# Notebook: a nanobody against an archaeal HTH crp-type domain protein

## The target and the starting design

The target is an HTH crp-type domain-containing protein from Hadesarchaea archaeon; the sequence used may be one domain of it. Helix-turn-helix domains are best known for binding DNA.

Target sequence: MVQMLKKERVYRELVWLAERKPSVTQRELASACGVSLNLVNSVVRELKRIGAVAVRPMGLAILNPAKILYAWASQRHLEEDLSLRCAINLPVHEIEKNMPGEVVFTAFSGWRLRVGQAPFDYRTVYVYVRPQALPIVSRLFSTLPRARGEANVFVMAVEDPHLFHRSEHQLAPVGQIFVDIYALPTTPTTDGFLRDILEKNPHLRL

The binder is a nanobody, a single antibody domain of 113 residues that reaches its target mainly through three loops, CDR1, CDR2 and CDR3.

Starting design: QVQLVESGGGLVQPGRSLRLSCAASGYTISNSVLAWYRQAPGKQRELVASILPGDITKYADSVKGRFTISRDNGKNTVYLQMNSLKPEDTAVYYCNVGLNKYWGQGTQVTVSS

Predicted starting complex, target first:
Amino acid sequence: MVQMLKKERVYRELVWLAERKPSVTQRELASACGVSLNLVNSVVRELKRIGAVAVRPMGLAILNPAKILYAWASQRHLEEDLSLRCAINLPVHEIEKNMPGEVVFTAFSGWRLRVGQAPFDYRTVYVYVRPQALPIVSRLFSTLPRARGEANVFVMAVEDPHLFHRSEHQLAPVGQIFVDIYALPTTPTTDGFLRDILEKNPHLRL
Amino acid sequence: QVQLVESGGGLVQPGRSLRLSCAASGYTISNSVLAWYRQAPGKQRELVASILPGDITKYADSVKGRFTISRDNGKNTVYLQMNSLKPEDTAVYYCNVGLNKYWGQGTQVTVSS
């Protein structure tokens, strides 16, 4: 099974910090992300080259969160993290209500549940779980009405403690929601959601 | 201007129940993430319960099965029903709306024999 890249934790943390902390050391990033200092140094070097961050004596300054977000988005391969897909014969909002407390909503559900409404109707649900919770979710799905045809529920079982730490109220952080939608095939729905996210988070606009 | 007013706190004996209310004005709660946090003296503020649009709920492990979060959109109010109270539930309880955007003043809950 393909796991989410550890470098994604560094992007996630930097985007999360962008409105919260004026600077961070690379050692603090490595600790917060649970990754090596070498990995942090590599990501920082790339981001410095494009002007997204600056290395200063007191720590790393985040200069352009949007550049960090898009550097992350270009490397996000959501399909490679899928652990379970299922066709559930329920309206999307009923599918969301049936999810157990162990899931973290991302993509369309993550955004709608965060802001209370959606810019477009959507038909698919994407969730993260810790690997040990995958059997719980799978057993729950076996109790729901199933459909034949294309899957509409997608579960990513990831060993990424940082993701779950930064997810509050079963919702992925805004940066994760953005890059997960960005990784989906381009449609009026994905474009509408991405536009709405940027309108409500102007610090992430180029 | 948004105001969040908590009520229903107090001093109770272990095993008893309390119901906290948080009435919102200047903000419509039906489209928002609603939460209760608590903070005991000398400790960090911790999430107790949350309820999302669509009534998706989550609870801290220490309160599962004893506490219930709910809302009444018609009264623009969020509730925390606290059953089987224990001394370790003693804290100031805070209402939170909009993912840490707006906070109430807090209401004291004290559980002591």
């Amino acid at each position: 099974m393909v796991q989410m890249l550890k470098k994604e934790r560094v992007y996630r943390e930097l985007v999360w910090l962008a409105e919260r902390k004026p600077s961070v050391t690379q050692r603090e990033l490595a600790s917060a992300c649970g990754v090596s200092l070498n990995l942090v140094n590599s990501v920082v070097r790339e981001l410095k080259r494009i002007g997204a961050v600056a290395v200063r004596p007191m720590g790393l300054a985040i200069l352009n969160p949007a550049k960090i977000l898009y550097a992350w988005a270009s490397q996000r391969h959501l399909e490679e993290d899928l652990s379970l897909r299922c066709a559930i014969n329920l309206p999307v909002h009923e599918i969301e209500k049936n999810m157990p407390g162990e899931v973290v909503f991302t993509a369309f559900s993550g955004w709608r549940l965060r802001v209370g409404q959606a810019p477009f109707d959507y038909r698919t649900v994407y969730v993260y779980v810790r690997p040990q919770a995958l059997p719980i979710v799978s057993r729950l799905f076996s109790t729901l009405p199933r459909a034949r045809g294309e899957a509409n529920v997608f579960v990513m079982a990831v060993e990424d403690p940082h993701l779950f730490h930064r997810s509050e109220h079963q919702l992925a952080p805004v940066g994760q929601i953005f890059v997960d939608i960005y990784a989906l095939p381009t449609t009026p729905t994905t474009d509408g959601f991405l536009r709405d996210i940027l309108e409500k988070n102007p610090h992430l606009r180029l | 201007q948004v105001q969040l007013v908590e009520s229903g706190g107090g001093l109770v004996q272990p095993g008893r129940s309390l119901r906290l209310s948080c009435a919102a004005s200047g903000y419509t709660i039906s489209n928002s993430v609603l939460a209760w946090y608590r903070q005991a003296p000398g400790k960090q503020r911790e999430l107790v319960a949350s309820i999302l649009p669509g009534d998706i709920t989550k609870y801290a492990d220490s309160v599962k099965g004893r506490f219930t979060i709910s809302r009444d959109n018609g009264k623009n109010t969020v509730y925390l029903q606290m059953n089987s109270l224990k001394p370790e539930d003693t804290a100031v309880y805070y209402c939170n709306v909009g993912l840490n955007k707006y906070w109430g003043q807090g209401t004291q809950v004290t559980v002591s024999s």

Residues are numbered sequentially along each chain, not by an antibody scheme. Every structure here is a prediction, and each change in binding is a computer model's judgement of a predicted interface, not a laboratory measurement.

In the starting pose, CDR2 does much of the work. The binder's Leu52 lies against the target's Leu113 and Leu171, Pro53 covers Leu113 and Gly116, and Ile56 rests on Glu96, Lys97 and Leu113. Lys58 lies along Gln170. Around the target's His169 gather Val33 from CDR1, Tyr37 from the framework, Ser50 from CDR2 and Leu99 from CDR3, with Tyr37 and Ser50 also hydrogen-bonding to it. Leu99 touches Arg114 as well, Asn100 hydrogen-bonds to Glu168, and Asn31 sits on Gly116. The surface is thus mixed: a greasy patch around Leu113 and Leu171, ringed by charged and polar residues. This design is the first baseline.

## Trial 1: Ile56 to Leu

The mutation swaps Ile56, in CDR2, for leucine. The modelled interaction gets weaker, and the baseline stays as it is. Ile56 lies against the target's Glu96, Lys97 and Leu113, but the model does not place Leu56 reliably enough to read its contacts. Leucine and isoleucine are equally greasy and equal in size, so only side-chain shape differs; the contacts do not show why that costs anything.

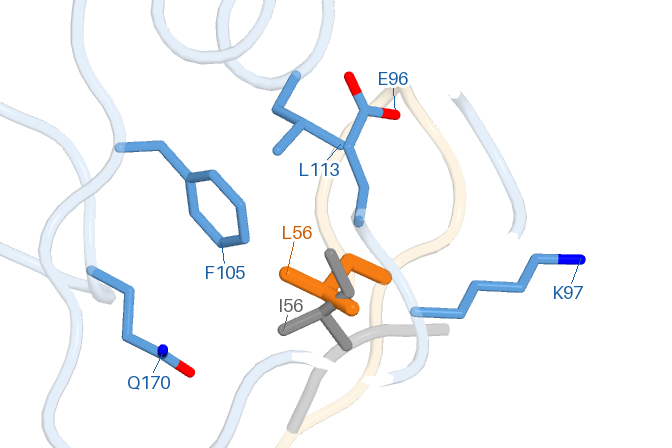
Ile56 to Leu, with the old side chain in gray, the new one in orange and the target's residues, including Glu96, Lys97 and Leu113, in blue. In every panel, a dashed line is a polar contact in that particular model; only those that persist from model to model count as bonds in the text.

## Trial 2: Pro53 to Trp, Lys58 to Gln, Leu99 to Trp

Three mutations come together, two in CDR2 and one in CDR3. The modelled interface deteriorates, and none of them is kept. In the baseline, Pro53 covers Leu113 and Gly116, Lys58 lies along Gln170, and Leu99 touches Arg114 and His169. No replacement has a dependable position. Two bulky tryptophans may be hard to fit into contacts made by smaller side chains, but the trial cannot say which mutation does the harm.

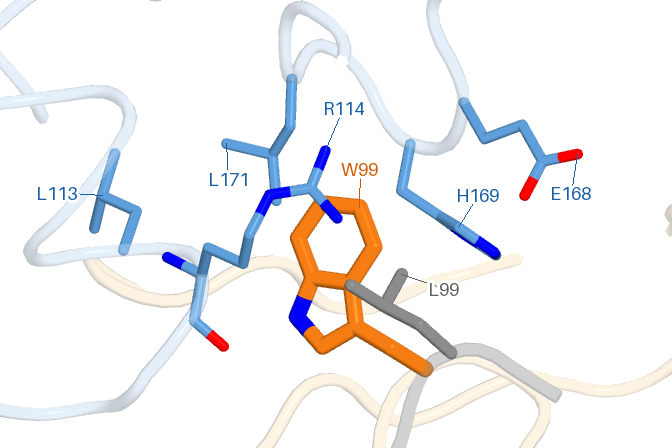
Leu99 to Trp, laid onto the earlier design's pose, near the target's Leu113, Arg114, Glu168, His169 and Leu171.

## Trial 3: Pro53 to Gly

Here Pro53, in CDR2, becomes glycine. The modelled interaction gets stronger, and Gly53 joins the baseline. Proline's packing on Leu113 and Gly116 disappears, and Ser50 no longer packs on His169. In exchange, the backbone of Gly53 forms a hydrogen bond with the backbone of the target's Leu113. Glycine has no side chain, which probably lets the two backbones come close.

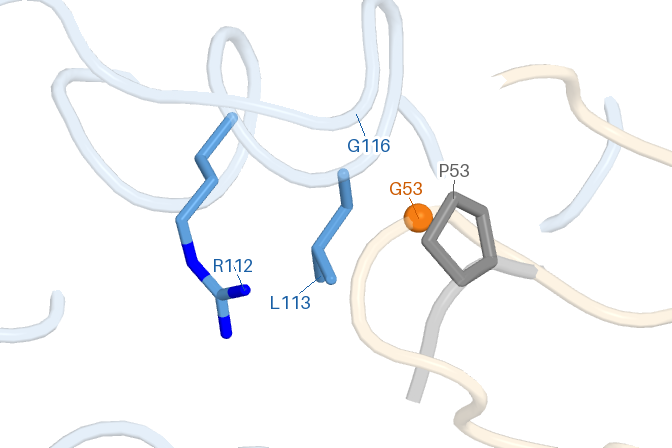
Pro53 to Gly, beside the target's Arg112, Leu113 and Gly116.

## Trial 4: Ile56 to Ala

Ile56 is mutated again, this time to alanine. The calculation strongly disfavors it, so isoleucine stays. Ile56 still spans Glu96, Lys97 and Leu113 in the new baseline, while Ala56 has no contacts that can be read with confidence. Alanine is much smaller, so the likely cost is lost greasy surface over Leu113.

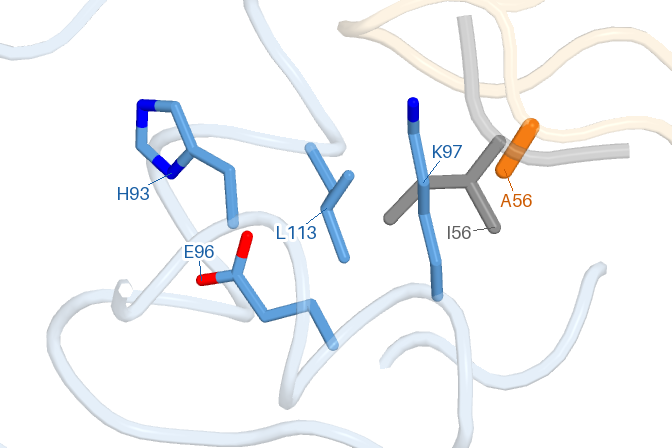
Ile56 to Ala, with the target's His93, Glu96, Lys97 and Leu113.

## Trial 5: Asn31 to Phe, Leu52 to Val, Lys58 to Ser

This trial combines a CDR1 mutation with two in CDR2. The modelled interaction becomes much weaker, and the baseline is unchanged. There, Asn31 sits on Gly116, Leu52 reaches Leu113, His169 and Leu171, and Lys58 hydrogen-bonds to the backbone of Met99 while lying along Gln170. None of the new side chains is placed with confidence. Serine is too short to replace lysine's reach, which may contribute, but the three effects cannot be separated.

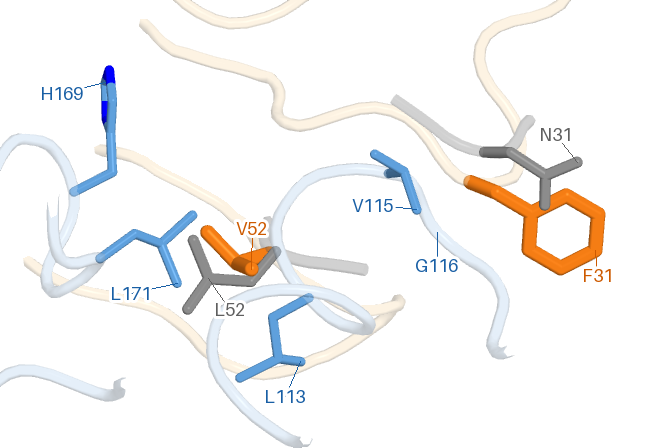
Leu52 to Val and Asn31 to Phe, near the target's Leu113, Val115, Gly116, His169 and Leu171.

## Trial 6: Leu52 to Val

Now the valine at position 52 is tested alone. The modelled interface deteriorates, though less severely than with the previous trio, and Leu52 stays. Val52 keeps its contacts with Leu113 and Leu171 but loses the one with His169. Elsewhere, the binder's Asp55 gains a contact with Lys97, which does not make up the difference. Valine is shorter than leucine, a plausible reason for the lost contact.

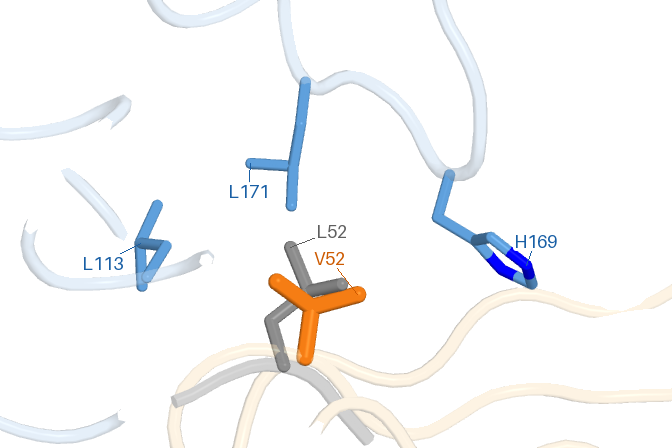
Leu52 to Val, against the target's Leu113, His169 and Leu171.

## Trial 7: Leu52 to Glu

The same CDR2 position receives glutamate. This is heavily disfavored by the calculation, and leucine remains. Leu52 sits among Leu113, His169 and Leu171, whereas Glu52 has no trustworthy placement. A negative charge is a poor match for the two target leucines, and that is the likeliest reason for the loss.

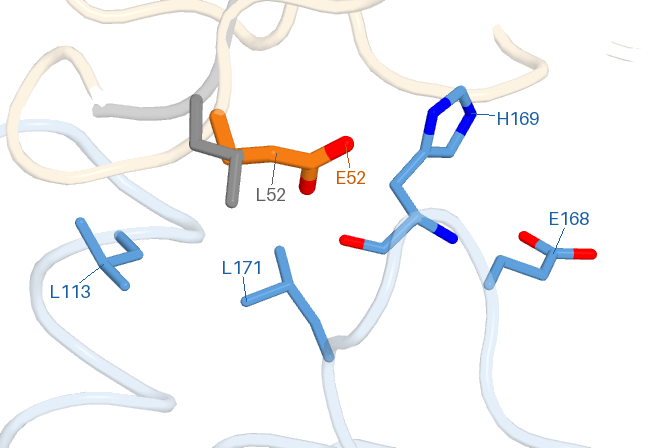
Leu52 to Glu, laid onto the earlier design's pose, with the target's Leu113, Glu168, His169 and Leu171.

## Trial 8: Gly54 to Ser

Gly54, also in CDR2, becomes serine. The modelled interaction gets far weaker, and the glycine is retained. Gly54 makes only slight contact with the target's Arg112, so little direct binding is at stake. Ser54 cannot be placed with confidence, and the contacts leave the size of the drop unexplained.

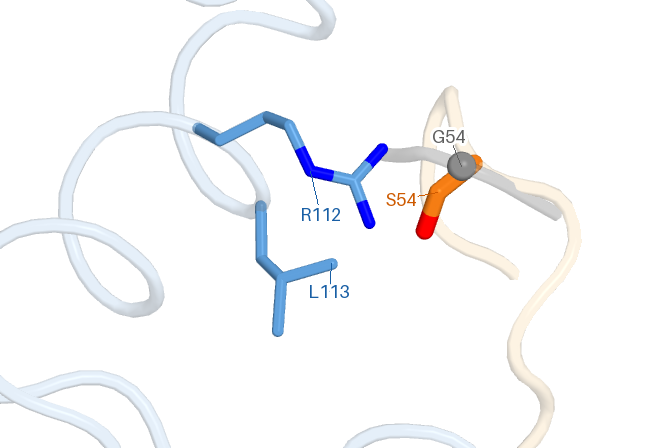
Gly54 to Ser, laid onto the earlier design's pose, by the target's Arg112 and Leu113.

## Trial 9: Leu52 to Ile, Gly53 to Lys, Leu99 to Phe

Two CDR2 mutations are paired with one in CDR3. The modelled interface deteriorates badly, and all three are dropped. The baseline has Leu52 on its greasy patch, Gly53 in its backbone hydrogen bond with Leu113, and Leu99 against Arg114, His169 and Leu171. No new contact can be read reliably. A long lysine side chain may disturb the close approach at position 53, but the trial does not isolate it, and Phe99 is not judged on its own.

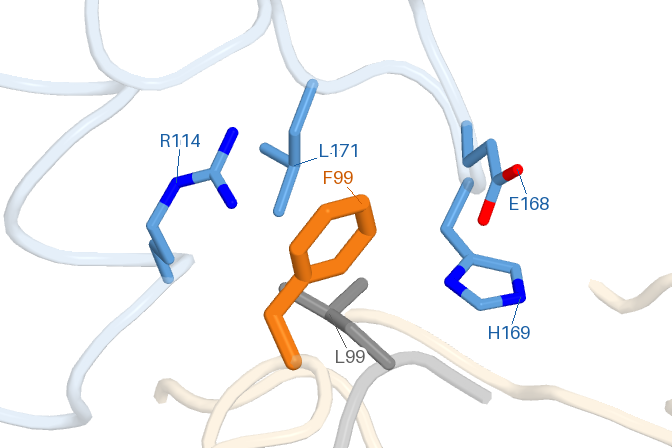
Leu99 to Phe, near the target's Arg114, Glu168, His169 and Leu171.

## Trial 10: Leu52 to Arg, Gly53 to Glu, Lys58 to Arg

All three mutations fall in CDR2. Taken together, they are strongly disfavored by the calculation, and the baseline holds. The contacts at stake are those of Leu52 with Leu113, His169 and Leu171, the backbone bond of Gly53, and Lys58's hydrogen bond to the backbone of Met99. The model gives no confident position to any replacement. Arg52 puts a charge where a greasy side chain had been, a probable handicap, though the blame cannot be divided.

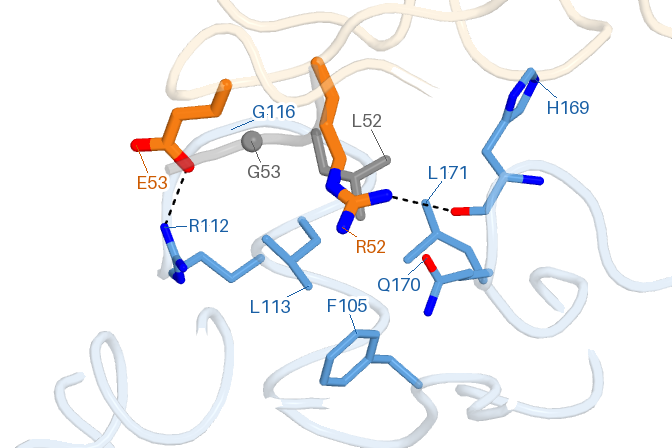
Leu52 to Arg and Gly53 to Glu, around the target's Phe105, Arg112, Leu113, Gly116, His169, Gln170 and Leu171.

## Trial 11: Ala35 to Ile, Gly54 to Asp, Asn96 to Gly

One mutation falls in each CDR. The modelled interaction stays about level, so the baseline is kept without them. Ile35 packs on His169, which Ala35 only grazes, and Asp54 forms a salt bridge with Arg112. The neighboring Asp55 also gains a salt bridge with Arg112, a hydrogen bond to His93 and a contact with Lys97. Against this, Val33 loses His169, and Gly96 has no steady contact. Opposite charges explain the new salt bridges, but not why they bring no net gain.

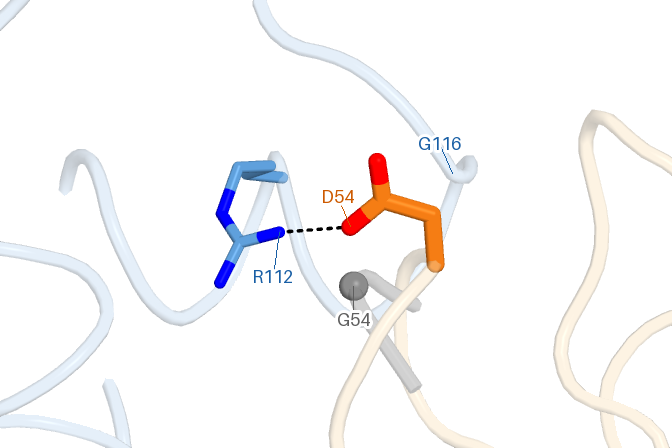
Gly54 to Asp, with the target's Arg112 and Gly116.

## Trial 12: Ala35 to Val, Gly53 to Val, Ile56 to Val

Valine enters at three positions, one in CDR1 and two in CDR2. The modelled interaction gets much weaker, and none is carried forward. Ala35 had little contact to lose, but Gly53 holds the backbone bond to Leu113, and Ile56 covers Glu96, Lys97 and Leu113. The valines have no reliable poses. A side chain at position 53 may hinder the backbone contact, yet the trial cannot separate that from the other two changes.

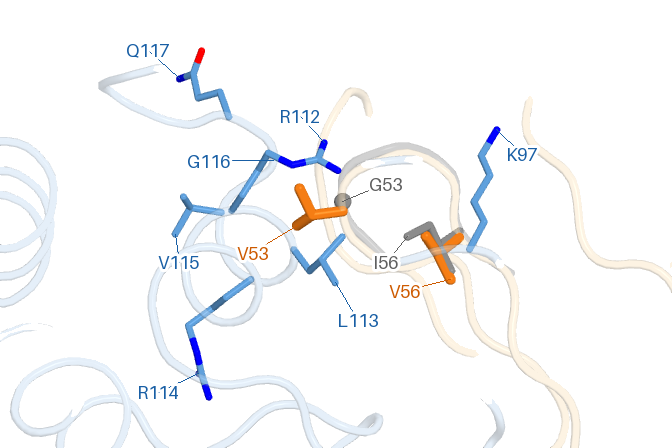
Gly53 to Val and Ile56 to Val, laid onto the earlier design's pose, near target residues including Lys97, Arg112, Leu113 and Gly116.

## Trial 13: Ile56 to Leu

The mutation from the first trial returns, now beside Gly53 instead of Pro53. This time it is favored by the calculation, and Leu56 enters the baseline. Leu56 keeps Lys97 and Leu113 but gives up the contact with Glu96. The greasy contact with Leu113 survives, which suits leucine. The opposite verdicts suggest that the preference depends on the residue at position 53, though the contacts do not show how.

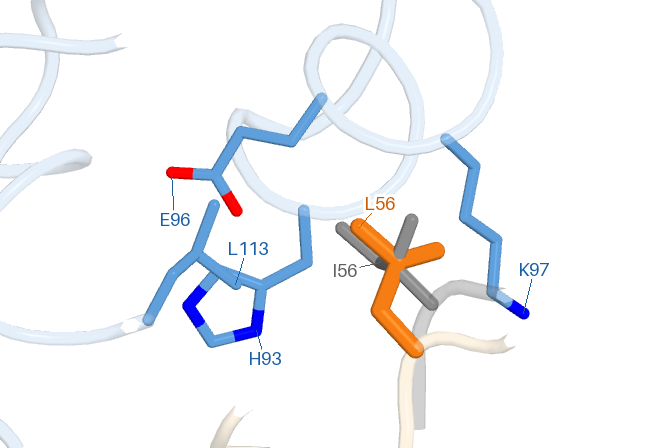
Ile56 to Leu in the Gly53 background, with the target's His93, Glu96, Lys97 and Leu113.

## Trial 14: Gly54 to Ser

Serine is tried again at position 54, now alongside Leu56. The modelled interface deteriorates sharply once more, and Gly54 stays. Oddly, Ser54 looks well connected: it packs on Leu113, its side chain hydrogen-bonds to that residue's backbone, and its own backbone forms another hydrogen bond there. Asn100, in CDR3, loses its hydrogen bond to His169. That one loss hardly seems enough to account for so large a drop, so the cause remains open.

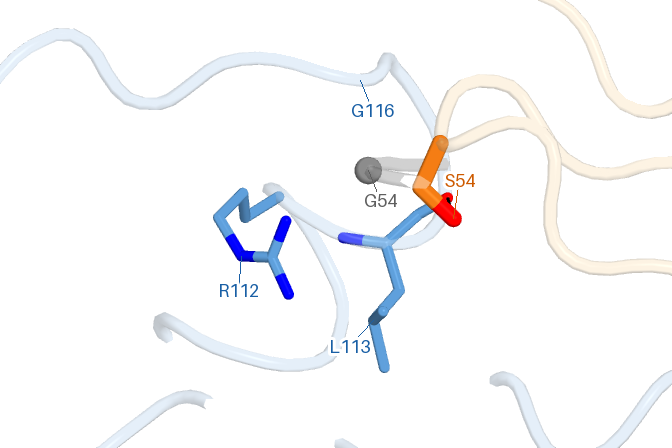
Gly54 to Ser in the Leu56 background, beside the target's Arg112, Leu113 and Gly116.

## Trial 15: Lys58 to Arg, Leu99 to Phe, Asn100 to Asp

One CDR2 mutation joins two neighbors in CDR3. The modelled interaction gets stronger, and all three enter the baseline. Arg58 keeps the hydrogen bond to the backbone of Met99 and adds others to the backbone of Pro100 and to Gln170. Phe99 stays on Arg114 and His169 and extends to Glu168 and Leu171. Asp100 trades Asn100's hydrogen bond to His169 for a salt bridge with Arg20, but sits near the like-charged Glu168. The larger, flat phenyl ring plausibly accounts for the wider contact at position 99; how much each mutation contributes is unknown.

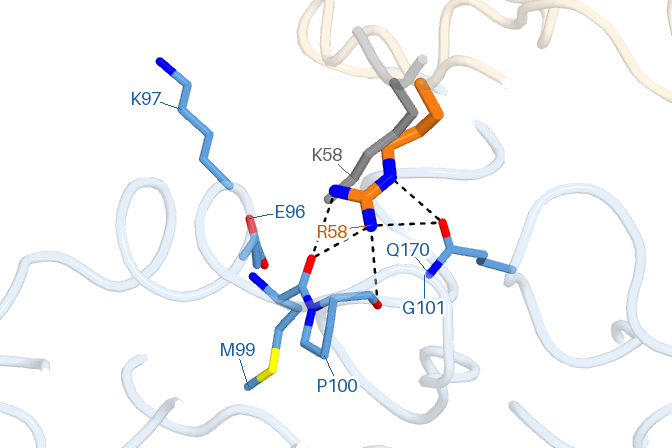
Lys58 to Arg, with the target's Glu96, Lys97, Met99, Pro100, Gly101 and Gln170.

## The final design

The last baseline is the best design overall. It carries Gly53, Leu56, Arg58, Phe99 and Asp100, and its modelled interaction is far stronger than the starting design's. The predicted interface itself is only moderately confident.

Final design: QVQLVESGGGLVQPGRSLRLSCAASGYTISNSVLAWYRQAPGKQRELVASILGGDLTRYADSVKGRFTISRDNGKNTVYLQMNSLKPEDTAVYYCNVGFDKYWGQGTQVTVSS

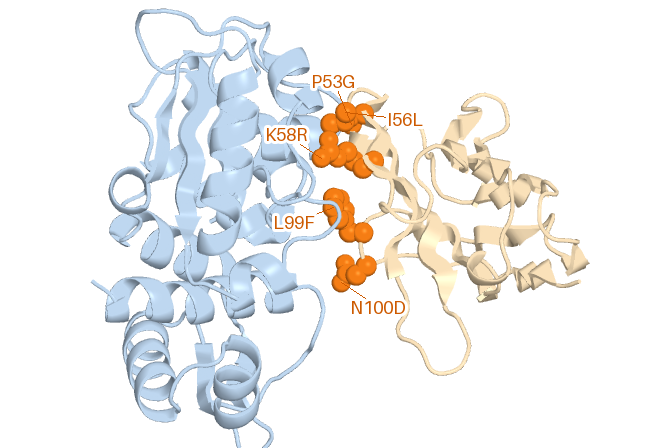
The whole final complex, with the target in pale blue, the binder in pale orange and the side chains that differ from the start as orange spheres.

## What this target wants from a binder

The predictions favor a greasy CDR2 center facing the target's Leu113 and Leu171. Leucine at position 52 is the clearest case: valine alone weakens the modelled interaction, glutamate alone weakens it greatly, and isoleucine and arginine appear only in combinations that fail. Position 56 also needs a sizeable greasy side chain, since alanine does badly. Leucine is preferred there beside Gly53, but isoleucine beside Pro53.

Position 53 favors glycine, whose backbone bonds to that of Leu113. Larger residues there appear only in losing combinations, so the case against them is suggestive. Glycine at position 54 is also best kept: serine fails twice, while aspartate, tested with two other mutations, roughly breaks even.

At the edges, polar and charged groups have a place. Arginine at 58 can hydrogen-bond around Met99, Pro100 and Gln170, phenylalanine at 99 can spread over Arg114, His169 and Leu171, and aspartate at 100 can pair with Arg20 despite nearby Glu168. These three succeed together, so their separate merits are unproven; arginine at 58 and phenylalanine at 99 also occur in losing combinations. Val33 and Tyr37, never mutated, still rest on His169 and are sensible to keep.

The main things to avoid are charge at position 52, a small side chain at 56, and the assumption that more contacts mean a better design. Ser54 gains several and still fares badly.